Designing a minibinder against an SsgA family regulator

A binder at this site has to cover nonpolar side chains spread across strands, helices and loops, while accommodating the acidic groups and exposed backbone among them. The target is an SsgA family sporulation and cell division regulator from Actinomycetes, and the binder is a helical protein of 93 residues.

Target: MSWDVLLLRLPDDITSVQEIPADHAPAPLGPRHDVLAAVARAVPGADLSDPGWGTLSGPTWSIELNIGSKDPVDSIMLHIRGSGDDVLTPVFRLAGSLRCGALDCTDGELLAPGRPSGWHAFQQFRDQVVGPSR

Starting binder: MRKRKRSPEEERLFEKLKKYAREFAREYYGIELSEEEAEELADELVDIVKEGGPEALKAALVKPFEGMSPIPYVRVYMAMDAFAKEVVEERRQ

Folding the sequences together gives this model.
């Protein structure tokens, strides 16, 4: 079970997907080569040997980066597993490097430094359903 | 083909899933499911819930939408996640 965060181009002043028309078509993140370079700069420890499916591991967490094969890249889905707030650091580095938003797919809220995130609520729900941390 | 009868709880789940499938097919695909199509889909989803719980249900419900534009995809994801939690955490009133 993963906490899913979508990286995509969004207007600067929104805080929730609810503020965006359902038919809004975000601009792409950019040409695929440029996006891969930006990911590598943001998270140099990531394994991009399969450039469509990156992996990054921390002490108590992991991130899979679904970059895909499209050119240009429209968005990146992050599949986040494990625990601990340290995982938010690479998420914000990715969003900054790609000049995009990081959208929590569970509650539709944009992640921001210093704002409470849905990460803790997700961990609690996963533990109720699957049992304590795997 | 399914071979077992539905319990009262499964029947309630089946009806919820059938209604939800029709609503989502209409809203996101522009498709009117026939009664038979909705029943077949709902039967499959009941089995998914019994086997893998709300996370398996959410994964199955969002899978067809993974290629759509990002904003509608996230709205679908949110709706399916909330629905899957409701299905599992069903409350007696």
């Amino acid at each position: 079970m993963s906490w899913d965060v979508l990286l995509l181009r969004l207007p600067d002043d929104i805080t929730s997907v609810q503020e965006i028309p359902a038919d809004h078509a975000p601009a792409p993140l950019g040409p695929r080569h440029d996006v891969l370079a930006a990911v590598a700069r943001a998270v140099p420890g990531a394994d991009l040997s399969d450039p469509g499916w990156g992996t990054l591991s921390g002490p108590t967490w992991s991130i899979e980066l679904n970059i895909g094969s499209k050119d240009p890249v429209d968005s990146i889905m992050l599949h986040i597993r494990g625990s601990g707030d340290d995982v938010l650091t690479p998420v914000f580095r990715l969003a900054g490097s790609l000049r995009c938003g990081a959208l929590d797919c569970t509650d539709g809220e944009l992640l921001a430094p210093g704002r409470p995130s849905g990460w803790h609520a997700f961990q609690q729900f996963r533990d109720q359903v699957v049992g304590p941390s795997r | 083909m399914r071979k077992r009868k539905r319990s009262p709880e499964e029947e309630r789940l089946f009806e919820k899933l059938k209604k939800y499938a029709r609503e989502f097919a209409r809203e996101y695909y522009g498709i009117e499911l026939s009664e038979e199509e909705a029943e077949e889909l709902a039967d499959e989803l009941v089995d998914i819930v019994k086997e893998g719980g709300p996370e398996a249900l959410k994964a199955a419900l969002v899978k067809p939408f993974e290629g759509m534009s990002p904003i509608p995809y996230v709205r679908v994801y949110m709706a399916m996640d909330a629905f899957a939690k409701e299905v599992v955490e069903e409350r007696r009133q």

Every structure and binding effect here is computed, and none is measured. Each design is compared with its parent, the best design up to that point. Substitutions always belong to the binder, which initially meets the target mainly through helix 4, with some help from helix 3.

Design 1. K85H replaces a helix 4 lysine that lies against target Phe125. Carrying it, the complex is predicted to be less stable than the parent's. No reliable pose emerges. Lysine may offer the aromatic ring a flexible run of methylenes that the shorter, stiffer histidine cannot match.

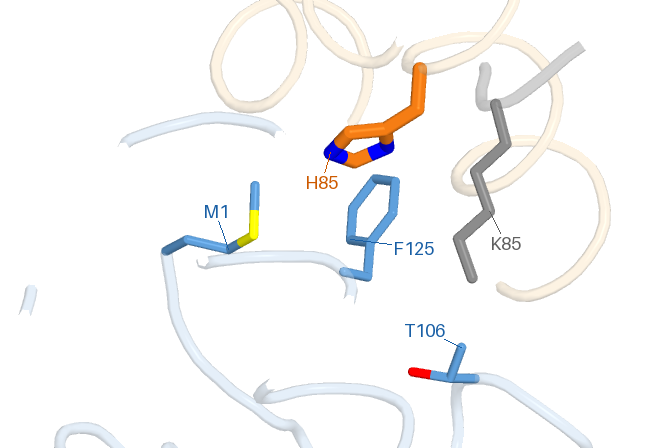
K85H near target Met1, Thr106 and Phe125, with the old side chain gray, the new one orange and target residues blue. The close-ups each come from a single predicted structure, whose polar contacts are dashed; a bond that most other predictions lack is treated as absent in the text.

Design 2. E55A/I71V/V74A shortens side chains in helices 3 and 4. Glu55 touches target Met1, Ile71 rests on target Val17 and Ile20, and Val74 meets target Val17, Leu103 and Cys105. The combination is a large predicted loss for binding, and its placement is uncertain. Underfilling the hydrophobic patch is a plausible cause, though the substitutions cannot be separated.

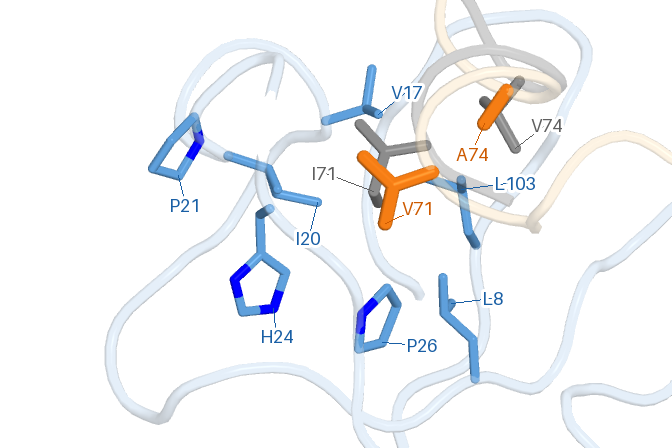
I71V/V74A near target Val17, Ile20 and Leu103.

Design 3. E89K reverses a helix 4 charge that grazes target Phe125 and Gln128. The computed verdict is unchanged binding, and the parent stays. The lysine makes no lasting contact, so this rim position seems indifferent to the sign of its charge. Elsewhere, binder Pro70 and Pro72 pick up target Pro26 and Ala22.

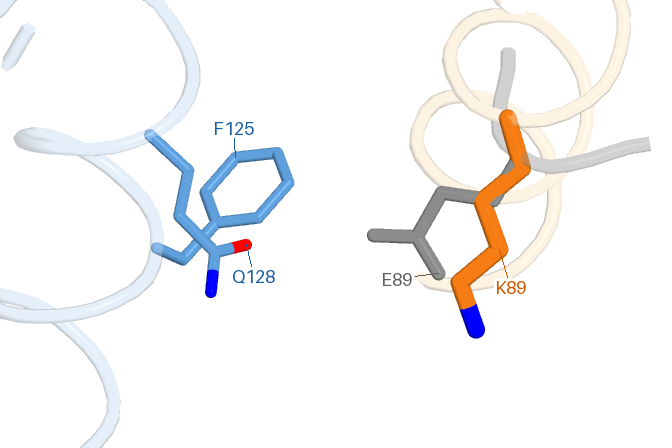
E89K beside target Phe125 and Gln128.

Design 4. P70M/K85L/E89K combines that reversal with changes to Pro70, which sits on target Leu8 at the start of helix 4, and Lys85, the partner of target Phe125. The predicted effect is unfavorable, with no dependable pose. Since E89K is neutral alone, suspicion falls on losing the rigid proline, the long lysine, or both.

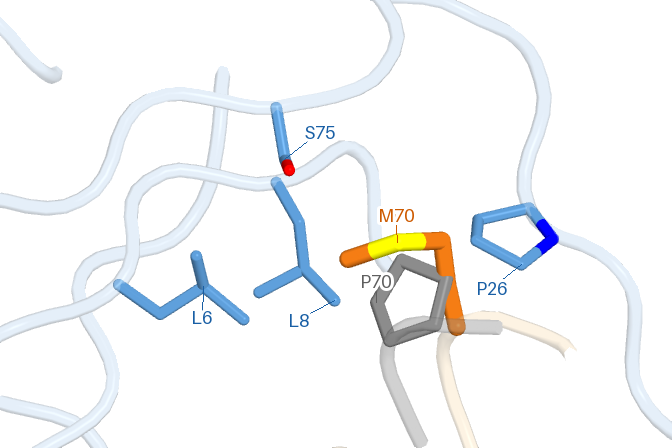
P70M near target Leu6, Leu8, Pro26 and Ser75.

Design 5. V62L enlarges a helix 3 residue that has no persistent target contact. With it, the modelled complex appears far more stable, and this becomes the parent. The leucine also stays off the target, so contacts do not explain the gain. Leucine favors helices more than valine does and may steady the binder's fold.

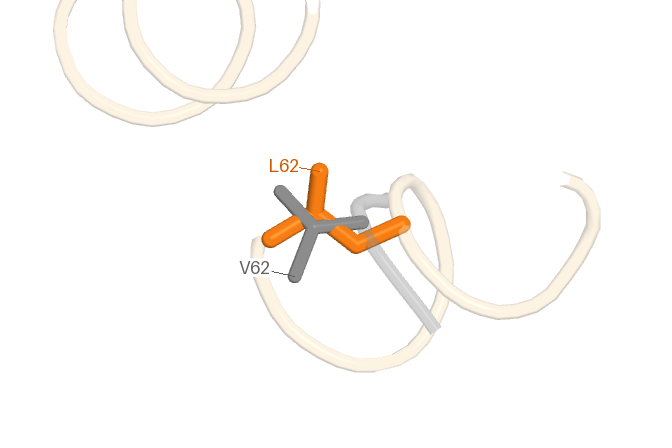
V62L, with no target residue close enough to draw.

Design 6. V74M/M78Q/V88L alters helix 4, where Val74 sits on target Val17, Leu103 and Cys105, Met78 covers target Asp107 and Gly108, and Val88 brushes target Val129. The set is a large computed loss for binding. Yet Met74 adds target Leu6, Leu88 packs against target Met1 and Val129, and binder Lys58 pairs with target Asp4. Gln78 trades the methionine's packing for a hydrogen bond to the target's Thr106 backbone, and binder Arg75 loses its bond to target Val17. The bulkier residues may displace the helix enough to outweigh the new contacts.

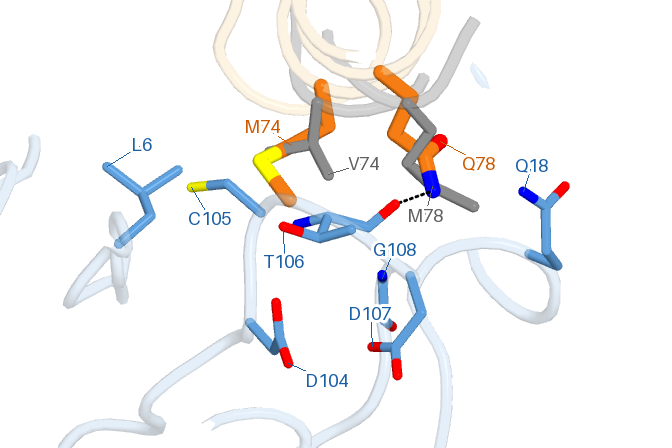
V74M/M78Q near target Leu6, Cys105, Thr106, Asp107 and Gly108.

Design 7. I71Q puts an amide in place of the isoleucine that, in this parent, nestles against target Val17, Ile20 and Pro26. The predicted verdict is sharply reduced binding, and the binder finds no convincing position. Glutamine probably pays to shed water here while fitting the nonpolar surface poorly.

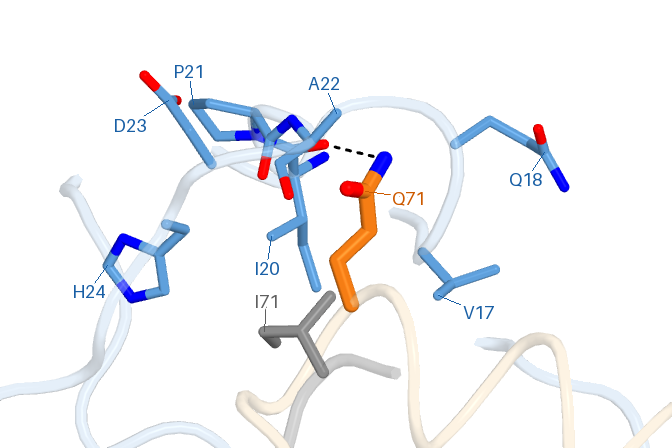
I71Q among target Val17, Ile20, Pro21 and His24.

Design 8. E55L/I71E/R75L changes the same isoleucine, along with Glu55, which touches target Met1, and Arg75, which hydrogen-bonds to the backbone of target Val17 and Ile20. The computed effect is strongly unfavorable, and the pose is unresolved. Glutamate would bring charge into the hydrophobic patch, and leucine's side chain cannot donate hydrogen bonds. Either could contribute.

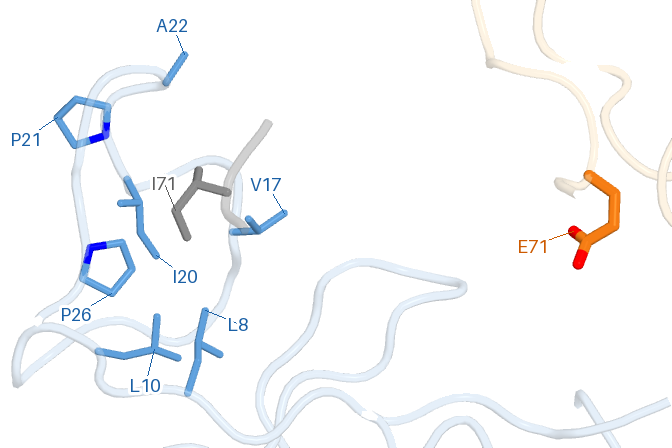
I71E, laid onto the parent's pose, near target Val17, Ile20 and Pro26.

Design 9. I71D/V74E/R75K introduces acids where binder side chains cover target Val17, Ile20, Pro26, Leu103 and Cys105, and swaps the backbone-binding arginine for lysine. The complex is predicted to be much less stable, again without a trustworthy pose. Burying carboxylates is the likeliest cost, and it leaves us unable to judge the lysine.

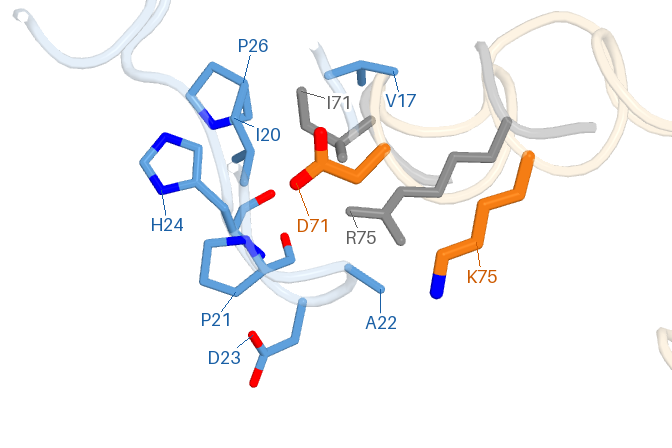
I71D/R75K, laid onto the parent's pose, near target Val17, Ile20 and Pro26.

Design 10. M1G/R6Y/Y29Q changes the binder's N-terminal loop and helix 1, at positions that do not engage the target. Together they are a predicted gain for binding, and all are carried forward. The new residues remain off the interface, so the benefit is presumably indirect and cannot be assigned to any one.

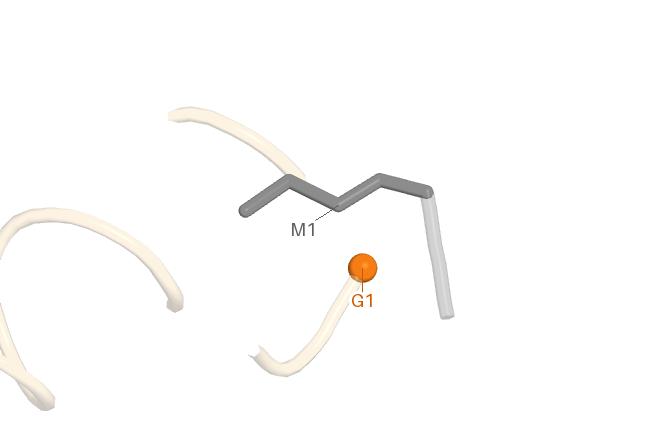
M1G, with no target residue within drawing range.

Design 11. R2P replaces a noncontacting arginine in the same loop. The modelled verdict is essentially unchanged binding, so the parent is kept. Proline makes no regular contact either, and the loop apparently tolerates both stiffening and lost charge.

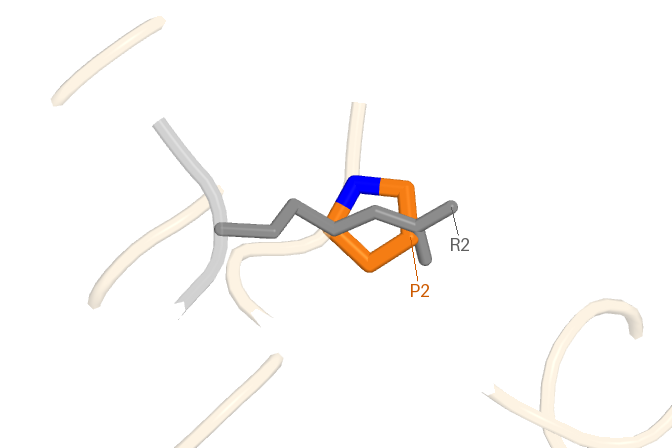
R2P, with no target residue nearby.

Design 12. Y20L/M80A/A84V changes Tyr20 in helix 1 and Met80 and Ala84 in helix 4, none in sustained contact with the target. The predicted effect is favorable, and this is the new parent. Val84 just reaches target Phe125, the others stay clear, and binder Ile71 loses a contact with target His24. So light a new touch explains little, and repacking within the binder may contribute.

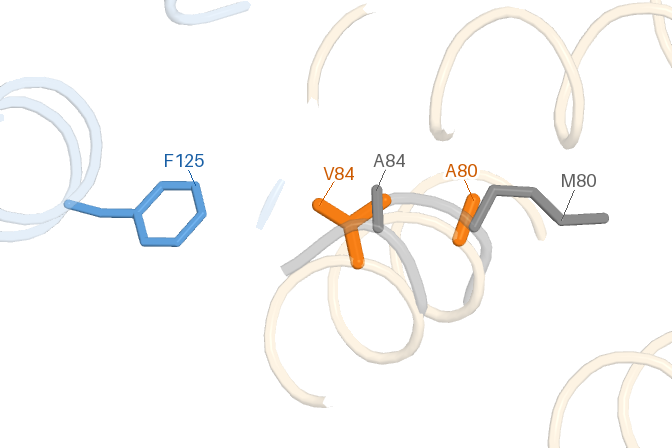
M80A/A84V, shown with target Phe125.

Design 13. E55D/R75A/Y77F alters the polar contacts. Glu55 now hydrogen-bonds to the backbone of target Met1, Arg75 to that of target Val17 and Ile20, and Tyr77 to target Asp4 while packing on it and Cys105. The modelled complex appears less stable than the parent's. Those hydrogen bonds disappear, although Phe77 keeps the packing and adds target Met77. Binder Ile71 and Val74 slip off target Val17 and Cys105, respectively. New salt bridges, from Asp55 to target Arg81 and binder Lys58 to target Asp4, apparently fail to compensate.

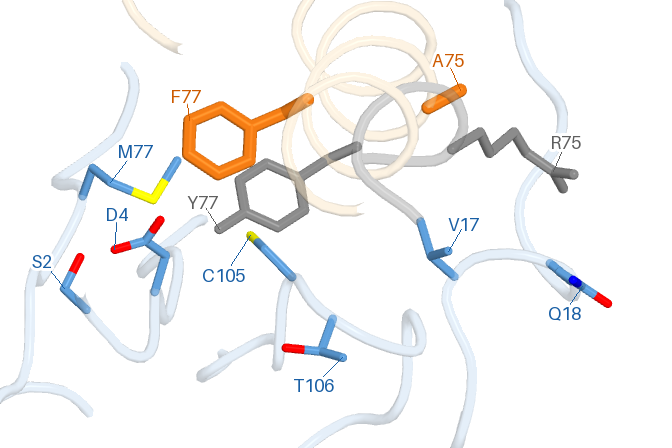
R75A/Y77F near target Asp4, Val17, Met77 and Cys105.

Design 14. E27K reverses a helix 1 charge away from the interface. It is predicted to be binding-neutral and is not retained. The lysine finds no target partner, consistent with a position where either charge will do.

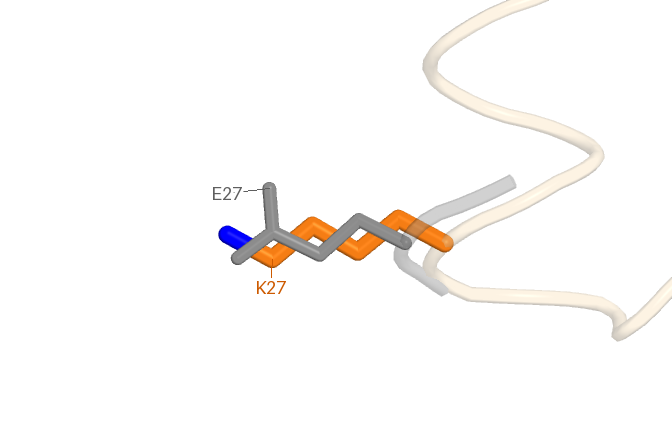
E27K, with no target residue close enough to show.

Design 15. P72Q replaces a proline early in helix 4 that skims target Ala22. The computed verdict is little change in binding, and the parent stands. Glutamine skims the same alanine, while binder Pro70 and Ile71 add contacts with target Pro26 and His24. This edge position probably stays solvated enough to accept an amide.

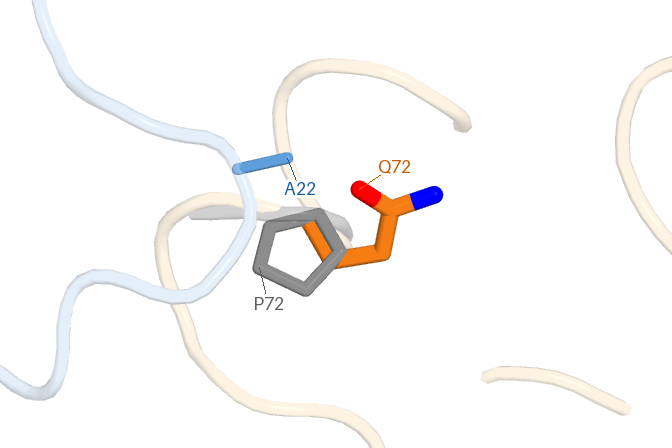
P72Q beside target Ala22.

Design 16. Y77L substitutes an aliphatic side chain for the tyrosine that hydrogen-bonds to target Asp4 and lies against Asp4 and Cys105. The effect on predicted binding is strongly unfavorable. Leucine keeps only Cys105. Binder Ile71 and Val88 lose target Pro26 and Phe125, even as binder Asp81 and Arg92 reach target Phe125 and Gln128. The ring and hydroxyl together probably seat the helix. The milder loss with phenylalanine in design 13 fits that reading, though other substitutions accompany it.

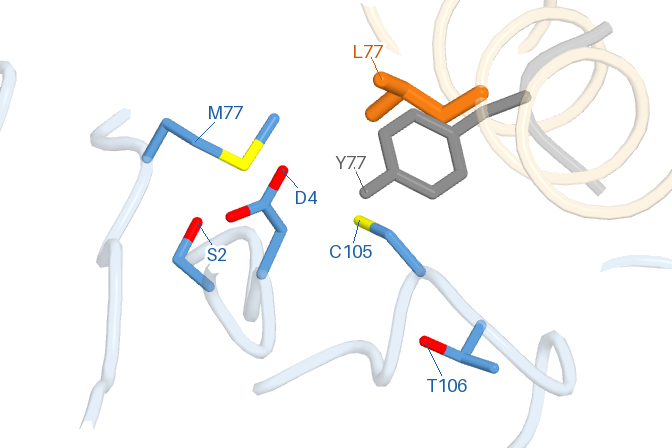
Y77L near target Asp4, Met77 and Cys105.

Design 12 is the best overall, carrying M1G/R6Y/Y20L/Y29Q/V62L/M80A/A84V. It has a confidently modelled interface and far better predicted binding than the starting binder.

Final binder: GRKRKYSPEEERLFEKLKKLAREFAREYQGIELSEEEAEELADELVDIVKEGGPEALKAALLKPFEGMSPIPYVRVYMAADAFVKEVVEERRQ

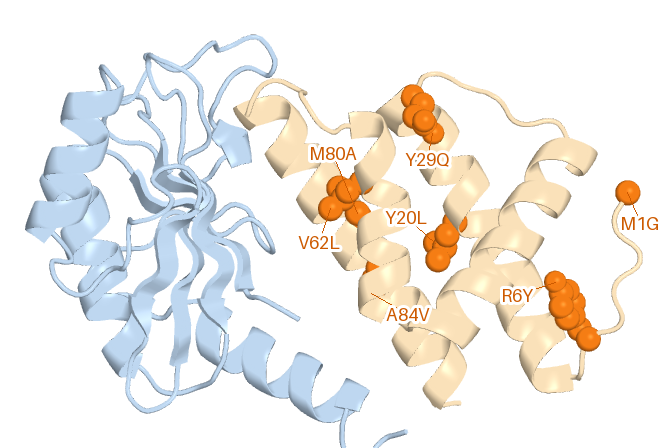
The final complex, with the target pale blue, the binder pale orange and side chains that differ from the start as orange spheres.

The predictions favor a binder that lays helix 4 across the target with hydrophobic side chains at 71 and 74. Isoleucine at 71 covers target Val17, Ile20 and Pro26, and valine at 74 fits target Val17, Leu103 and Cys105. They also favor tyrosine at 77 for target Asp4 and Cys105, and lysine at 85 against target Phe125. Single substitutions support the choices at 71, 77 and 85.

The evidence is less direct for Val74, for Arg75 bonding to the target's Val17 and Ile20 backbone, and for Met78 over target Asp107 and Gly108. The same goes for Glu55 at target Met1 and Val88 on target Phe125 and Val129. Binder Pro54, against target Met1 and Val129, is untested.

The models argue against polar or acidic groups in the hydrophobic patch, against removing the ring at 77, and against trading backbone hydrogen bonds for new salt bridges. Binder positions 2, 27, 72 and 89 tolerate the changes tried. The predicted gains come from preserving the central contacts and adjusting residues outside them, most clearly with leucine at 62.